Biochemist: An aspartate stands in a loop among the helices of our target, a TerB family tellurite resistance protein from Sphingobacteriaceae.

The target sequence is: MLKRDSLTAQMQQLSHTLAKVKRLIIEDHEPKALEEVIYTLEHYYGTSQKALVAISTDVFMDQIREQAYKAEELNMLAAFLDELAGLNDDEETRKNLWAKVIALYDFIEEEFQTLSFDHIARRNILVRALGME

The starting nanobody is: ELQLVESGGGLVQAGGSLTVSCAASGFSSSNAKLGWSRQAPGKERELVAGILGNGDTLYADTVKGRFTISRDNAKNTLYLQMNSLKPEDTAMYYCARFRLRGSIEFYEILYWGQGTQVTVSG

Folding the sequences together gives this model.
């Protein structure tokens, strides 16, 4: 019988990977940081940078609604997309990914009726940066 | 060891030009996001120019059209050519490694040098 990790253990693994990504960026190892983000998106979330940028934010959110992710999983997805955007040199790719981060934060707040000052602050920065006021 | 060493600062009259430079060492600078931040007395530090790994450049509105950032990868050197200088450009100028958190207005400085003083007299 194949054992599956609990959600708590999976979230701990994702948090560890996110911390590693941030450390790699500080250590000037951005290609390795990008590799870690891409691997996580492919193997946990079943997506890729190419697939994400190919669809609109509305289509992306329709896919998110169909997957029945928990709030913690969506929090981590938003964090990984945010890092992916910051690692990209292409302006249109950054804008595309940050729009999805905004939408994820809005969805988490509305669907799970939770408030996070960190999400509110980050969302406001991104909204201003993208001219979506 | 990551190091950024600025040089070329000085005193210049309003309307004049000055180029500051930054010797980068201890990392692969050709793909790093590098830029120039400045801090005037009593003001917050601001990123005024940046160059991304793909060569794209970013400028704050306050310097756009007057400042030009460039990179010489063979020499691992970053430059800021400052033209049409104004007294309000007076500041300590820092070479910096940064990442974007949204735009040239929303960023994080990861590492910076000692700075070089630019003083513009009126």
């Amino acid at each position: 019988m194949l054992k599956r990790d609990s959600l708590t253990a999976q979230m701990q693994q994702l948090s560890h990977t996110l911390a590693k990504v941030k450390r790699l960026i500080i250590e000037d190892h951005e290609p390795k940081a990008l590799e870690e983000v891409i691997y996580t998106l492919e193997h946990y979330y079943g997506t890729s940078q190419k697939a994400l940028v190919a669809i609109s934010t509305d289509v992306f959110m329709d896919q998110i609604r169909e997957q029945a992710y928990k709030a913690e999983e969506l929090n981590m997805l938003a964090a990984f997309l945010d890092e992916l955007a910051g690692l990209n040199d292409d302006e249109e790719t950054r804008k595309n990914l940050w729009a999805k981060v905004i939408a994820l934060y809005d969805f988490i707040e509305e669907e799970f009726q939770t408030l996070s000052f960190d999400h509110i602050a980050r969302r406001n920065i991104l909204v201003r940066a993208l001219g979506m006021e | 060891e990551l190091q950024l060493v600025e040089s070329g600062g000085g005193l210049v009259q309003a309307g004049g030009s000055l180029t500051v430079s930054c010797a980068a060492s201890g990392f692969s600078s050709s793909n790093a996001k590098l830029g120039w931040s400045r801090q005037a007395p009593g003001k917050e530090r601001e990123l005024v120019a940046g160059i991304l790994g793909n060569g794209d450049t970013l400028y704050a509105d306050t310097v756009k059209g007057r400042f030009t950032i460039s990179r010489d990868n063979a020499k691992n050197t970053l430059y800021l050519q400052m033209n049409s200088l104004k007294p309000e450009d007076t500041a300590m100028y820092y070479c910096a490694r940064f990442r974007l958190r949204g735009s040239i207005e929303f960023y994080e400085i990861l590492y910076w040098g000692q700075g070089t003083q630019v003083t513009v007299s009126g």

Numbering each chain sequentially, how do they meet?

Structural biologist: The structures and binding outcomes here are all computed rather than measured. That aspartate, target Asp89, meets nanobody Lys33 in CDR1 and Asn54 in CDR2. In CDR3, Arg97 pairs with target Asp28 and Glu30, Arg99 pairs with target Glu83, and Phe106 rests against target Ile125 and Arg128.

Biochemist: Relative to the start, is the Asp56→His + Gly102→Leu variant a tighter or a looser binder?

Structural biologist: Far looser, by prediction. Originally, Asp56 in CDR2 grazes target Asp89, and Gly102 in CDR3 grazes target Trp98 and Ala129. The variant cannot be placed reliably on the target, and neither substitution can be blamed alone.

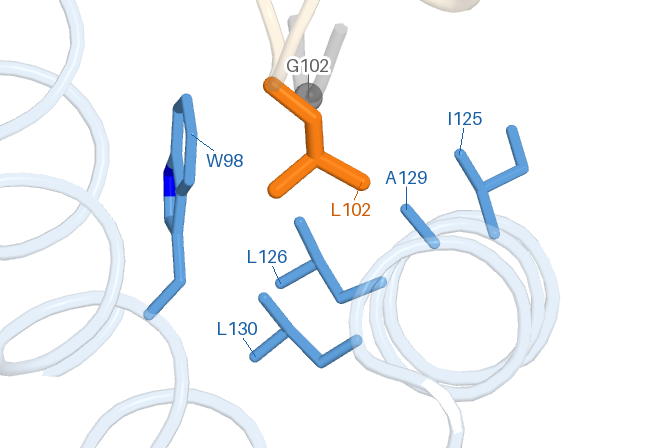
Gly102→Leu, with the old residue gray and the new orange, beside target Trp98, Leu126 and Ala129 in blue. Here and below, any dashes link polar atoms that lie close in one sampled model; some don't hold up in repeat predictions, and the text doesn't count them.

Biochemist: What happens when the nanobody carries Arg101→Leu?

Structural biologist: Predicted binding deteriorates sharply. Arg101 in CDR3 lies against target Arg122 and makes a backbone hydrogen bond to it, despite their like charges. Leucine removes that repulsion yet gives no dependable complex, suggesting that the long polar side chain matters more.

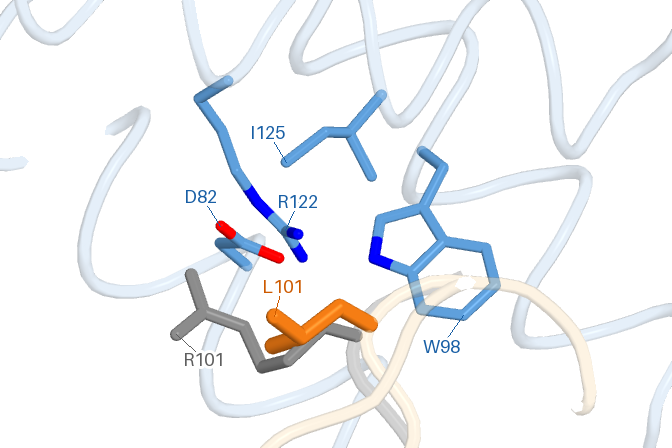
Arg101→Leu beside target Asp82, Trp98, Arg122 and Ile125.

Biochemist: How would you categorise Phe106→Tyr + Leu110→His?

Structural biologist: Affinity-enhancing in the predictions, so this CDR3 pair becomes the running best. Leu110 only brushes target Ile25, whereas histidine settles against both Ile25 and Ile26. Tyr106 keeps the packing with target Ile125 but not Arg128. Nanobody Ser28 gains a hydrogen bond to the target's Asp28 backbone, and Arg99 meets target Ile25. The two contributions cannot be separated.

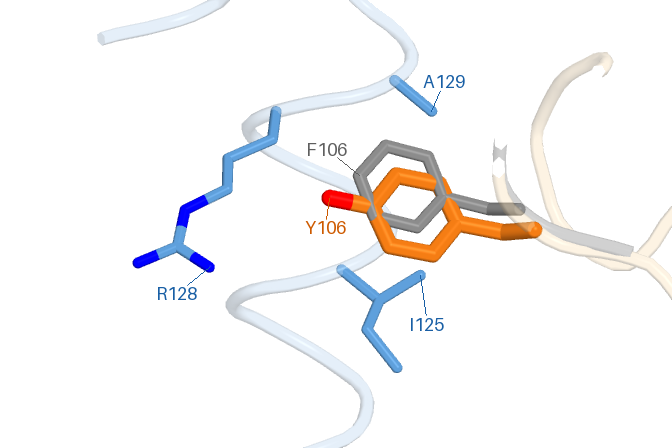
Phe106→Tyr beside target Ile125, Arg128 and Ala129.

Biochemist: Is Gly53→Asn tighter or looser than that running best?

Structural biologist: Looser, as modelled. This CDR2 position keeps its backbone hydrogen bond to target Asp89 and adds packing there. However, nanobody Asn54 loses its bond to the Asp89 backbone, and Ser28 its bonds to target Asp28, so the added side chain may shift the loops.

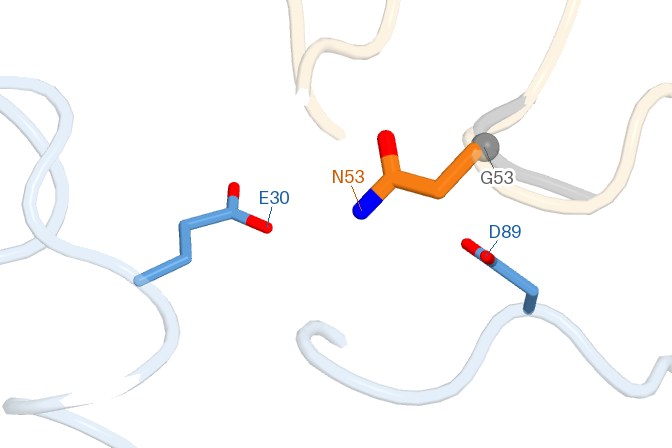
Gly53→Asn beside target Glu30 and Asp89.

Biochemist: What does Tyr106→Phe + His110→Phe do to binding?

Structural biologist: It is expected to deteriorate greatly. Phe106 regains target Arg128, but Phe110 only skims target Ile25 and Ile26, and nanobody Ser28 loses its hydrogen bonds to target Asp28. An aromatic ring alone may not suffice at 110, though this pair does not isolate that.

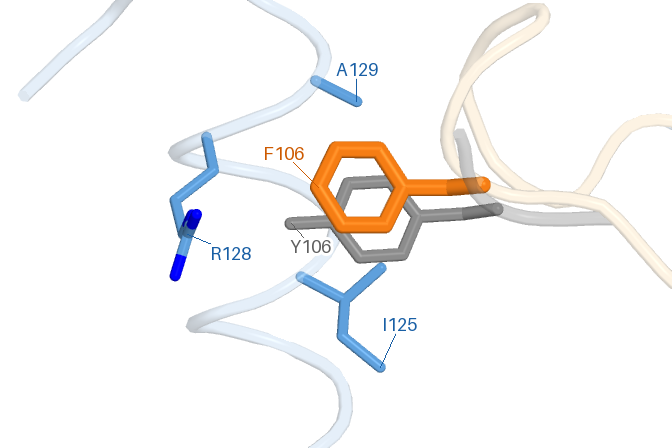
Tyr106→Phe beside target Ile125, Arg128 and Ala129.

Biochemist: Which category fits Asn54→Gly + Arg97→Lys?

Structural biologist: Affinity-reducing, by prediction. Gly54 keeps its backbone bond to target Asp89 but gives up asparagine's packing and side-chain hydrogen bond. Lys97 trades a salt bridge with target Asp28 for packing there and a bond to the target's Ile25 backbone. Nanobody Leu100 also leaves target Arg94. Either substitution could be responsible.

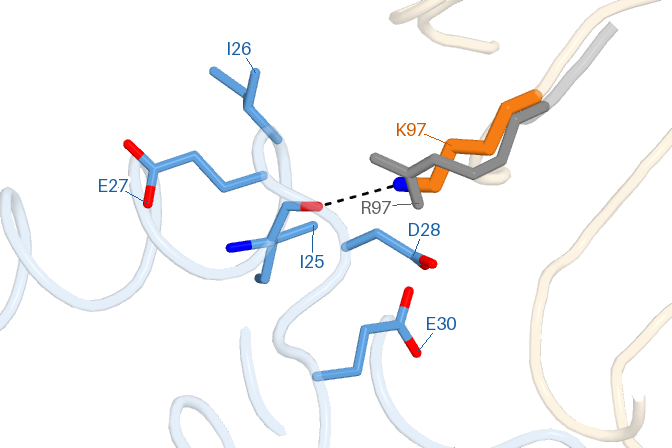
Arg97→Lys beside target Ile25, Asp28 and Glu30.

Biochemist: Does Asn54→Ile bind more tightly or more loosely?

Structural biologist: Far more loosely, the predictions say, with no trustworthy arrangement to inspect. Asparagine hydrogen-bonds to the backbone of target Asp89. Isoleucine's similarly sized side chain cannot, which plausibly contributes.

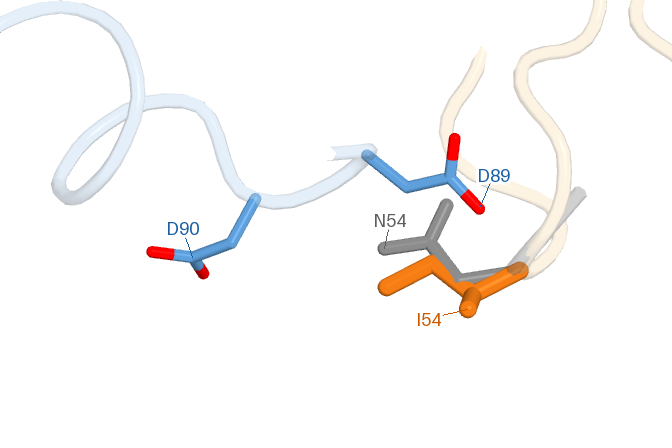
Asn54→Ile beside target Asp89 and Asp90.

Biochemist: What happens with Gly53→Ile + Tyr111→Trp?

Structural biologist: Computed binding falls steeply. In the running best, Gly53 bonds to target Asp89, and Tyr111 in CDR3 to the backbone of target Ile26. The variant's placement is too uncertain to show what each substitution does.

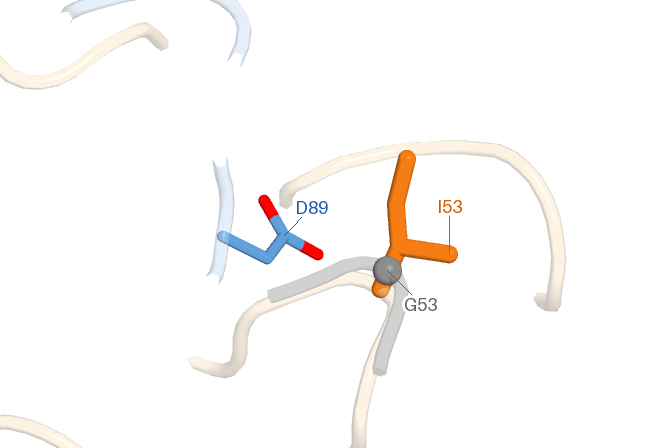
Gly53→Ile beside target Asp89.

Biochemist: How do you classify Gly102→Trp + His110→Asn?

Structural biologist: Strongly affinity-reducing, as computed. Tryptophan may crowd the spot where glycine approaches target Trp98 and Ala129, and asparagine may forfeit histidine's fit against target Ile25 and Ile26. Without a credible complex, both remain guesses.

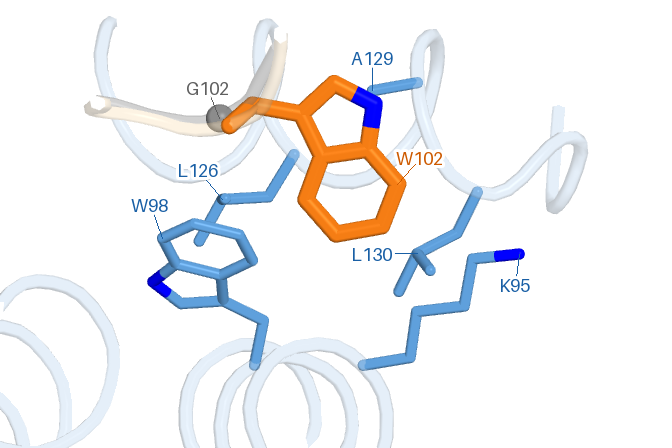
Gly102→Trp beside target Lys95, Trp98, Leu126 and Ala129.

Biochemist: Is Gly53→Gln tighter or looser?

Structural biologist: Much looser in the predictions, with no settled binding position. Glycine brings its backbone close to target Asp89, perhaps leaving little room for even a flexible, polar side chain.

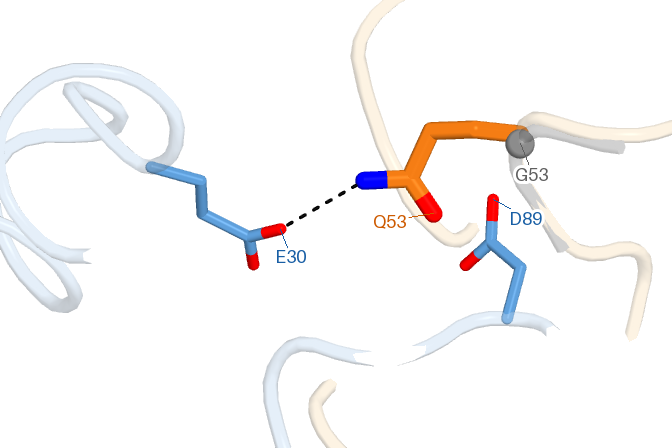
Gly53→Gln beside target Glu30 and Asp89.

Biochemist: How does binding respond to Gly102→Ser?

Structural biologist: It is predicted to deteriorate. Serine adds glancing contacts with target Arg122, Ile125 and Leu126 to those glycine makes, but nanobody Leu100 comes away from target Arg94. Even this small addition may disturb CDR3.

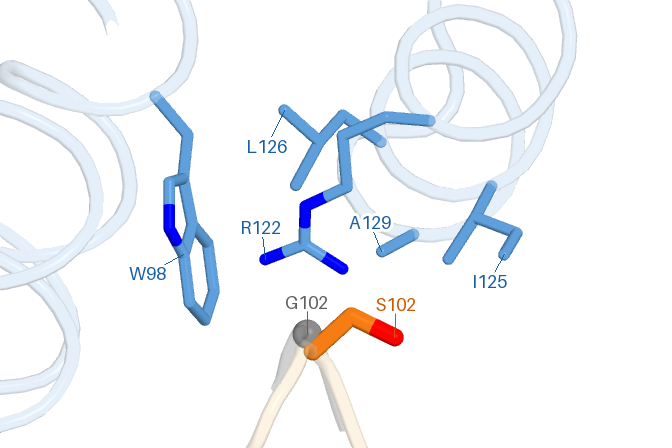
Gly102→Ser beside target Trp98, Arg122, Ile125, Leu126 and Ala129.

Biochemist: Where does Gly53→Leu belong?

Structural biologist: It is strongly affinity-reducing by prediction, and yields no reliable structure. Leucine could in principle keep glycine's backbone bond to target Asp89. Since polar replacements also fare badly, I suspect bulk or lost backbone freedom.

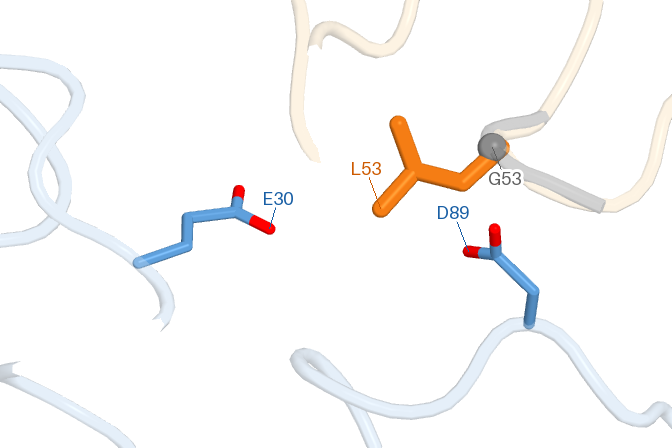
Gly53→Leu beside target Glu30 and Asp89.

Biochemist: Against the running best, is Gly102→Val tighter or looser?

Structural biologist: Looser, as modelled. Valine nestles against target Trp98, Leu126, Ala129 and Leu130, where glycine hardly makes contact. As with serine, though, nanobody Leu100 loses target Arg94, and here Ser28 also loses its backbone bond to target Asp28. Local packing apparently comes at the expense of the wider fit.

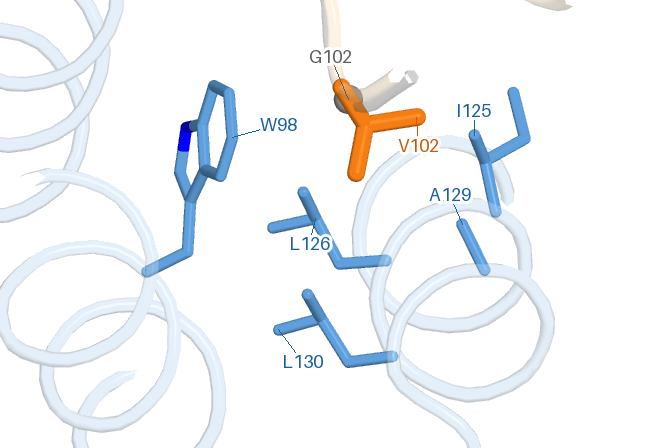
Gly102→Val beside target Trp98, Leu126, Ala129 and Leu130.

Biochemist: What happens when the nanobody carries Ser103→Asn?

Structural biologist: Predicted binding improves greatly, making this the running best. Serine in CDR3 scarcely reaches target Ala129, while asparagine sits against it, and nanobody Tyr106 now does too. The longer side chain seems to help seat the loop on this helix.

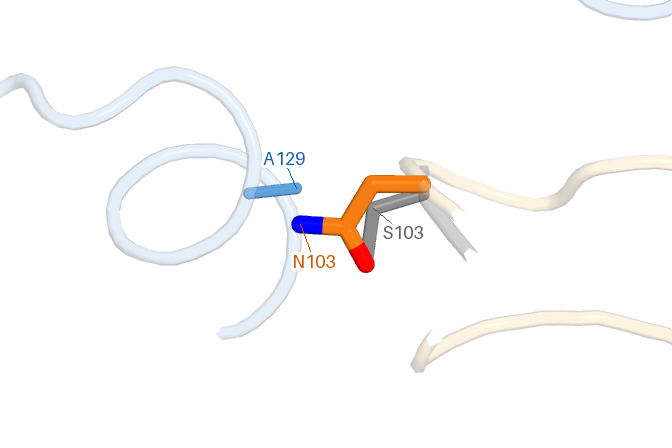
Ser103→Asn beside target Ala129.

Biochemist: How would you categorise Arg99→Tyr?

Structural biologist: Affinity-enhancing, as computed, and it is carried forward. Arginine touches target Ile25 and forms a salt bridge with Glu83. Tyrosine keeps Ile25, adds target Gly86 and Leu87, and hydrogen-bonds to both the backbone and side chain of Glu83. Nanobody Arg101 now pairs with that glutamate, so the ring probably adds packing while the acid keeps a charged partner.

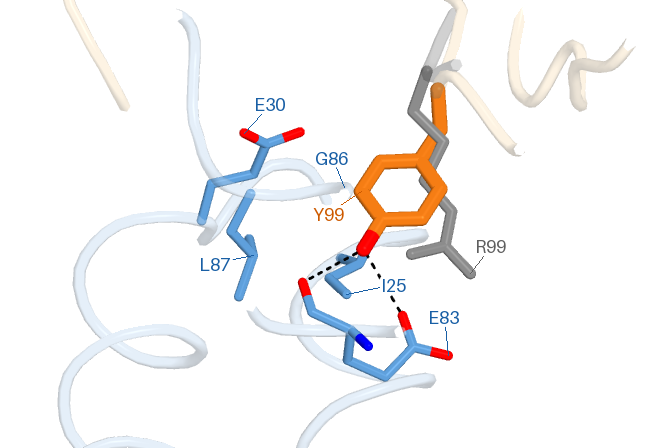
Arg99→Tyr beside target Ile25, Glu83, Gly86 and Leu87.

Biochemist: Which design is best overall?

Structural biologist: The one carrying Arg99→Tyr + Ser103→Asn + Phe106→Tyr + Leu110→His. It is predicted to bind far better than the start, with a confidently modelled interface.

Its sequence is: ELQLVESGGGLVQAGGSLTVSCAASGFSSSNAKLGWSRQAPGKERELVAGILGNGDTLYADTVKGRFTISRDNAKNTLYLQMNSLKPEDTAMYYCARFYLRGNIEYYEIHYWGQGTQVTVSG

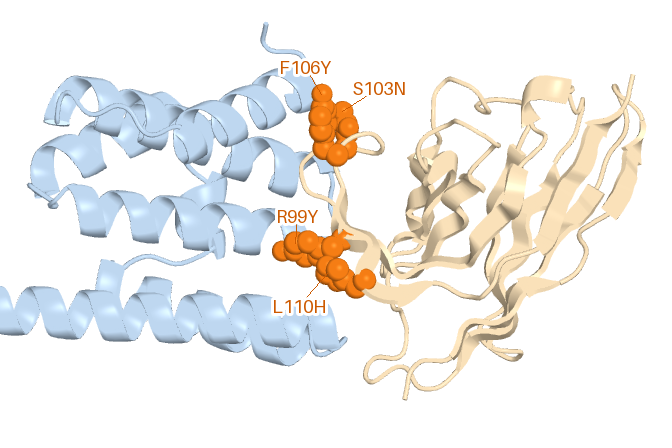
The whole final complex, target pale blue and nanobody pale orange, with side chains that differ from the start as orange spheres.

Biochemist: So what does this target want from a binder?

Structural biologist: The predictions favor positive side chains facing its acids: Lys33 at target Glu30 and Asp89, Arg97 at target Asp28 and Glu30, and Arg101 at target Asp82 and Glu83.

They also favor side chains that combine packing with polarity. Tyr99 spans target Ile25, Glu83 and Leu87, and His110 covers target Ile25 and Ile26. Asn103 bonds to the backbone of target Ala129, Tyr106 lies along target Ile125, Arg128 and Ala129, and Asn54 holds target Asp89.

They favor keeping glycine at nanobody positions 53 and 102, where every variant with a side chain fares worse. Avoid purely hydrophobic replacements for Asn54 and Arg101, and be wary of extra packing that costs contacts elsewhere.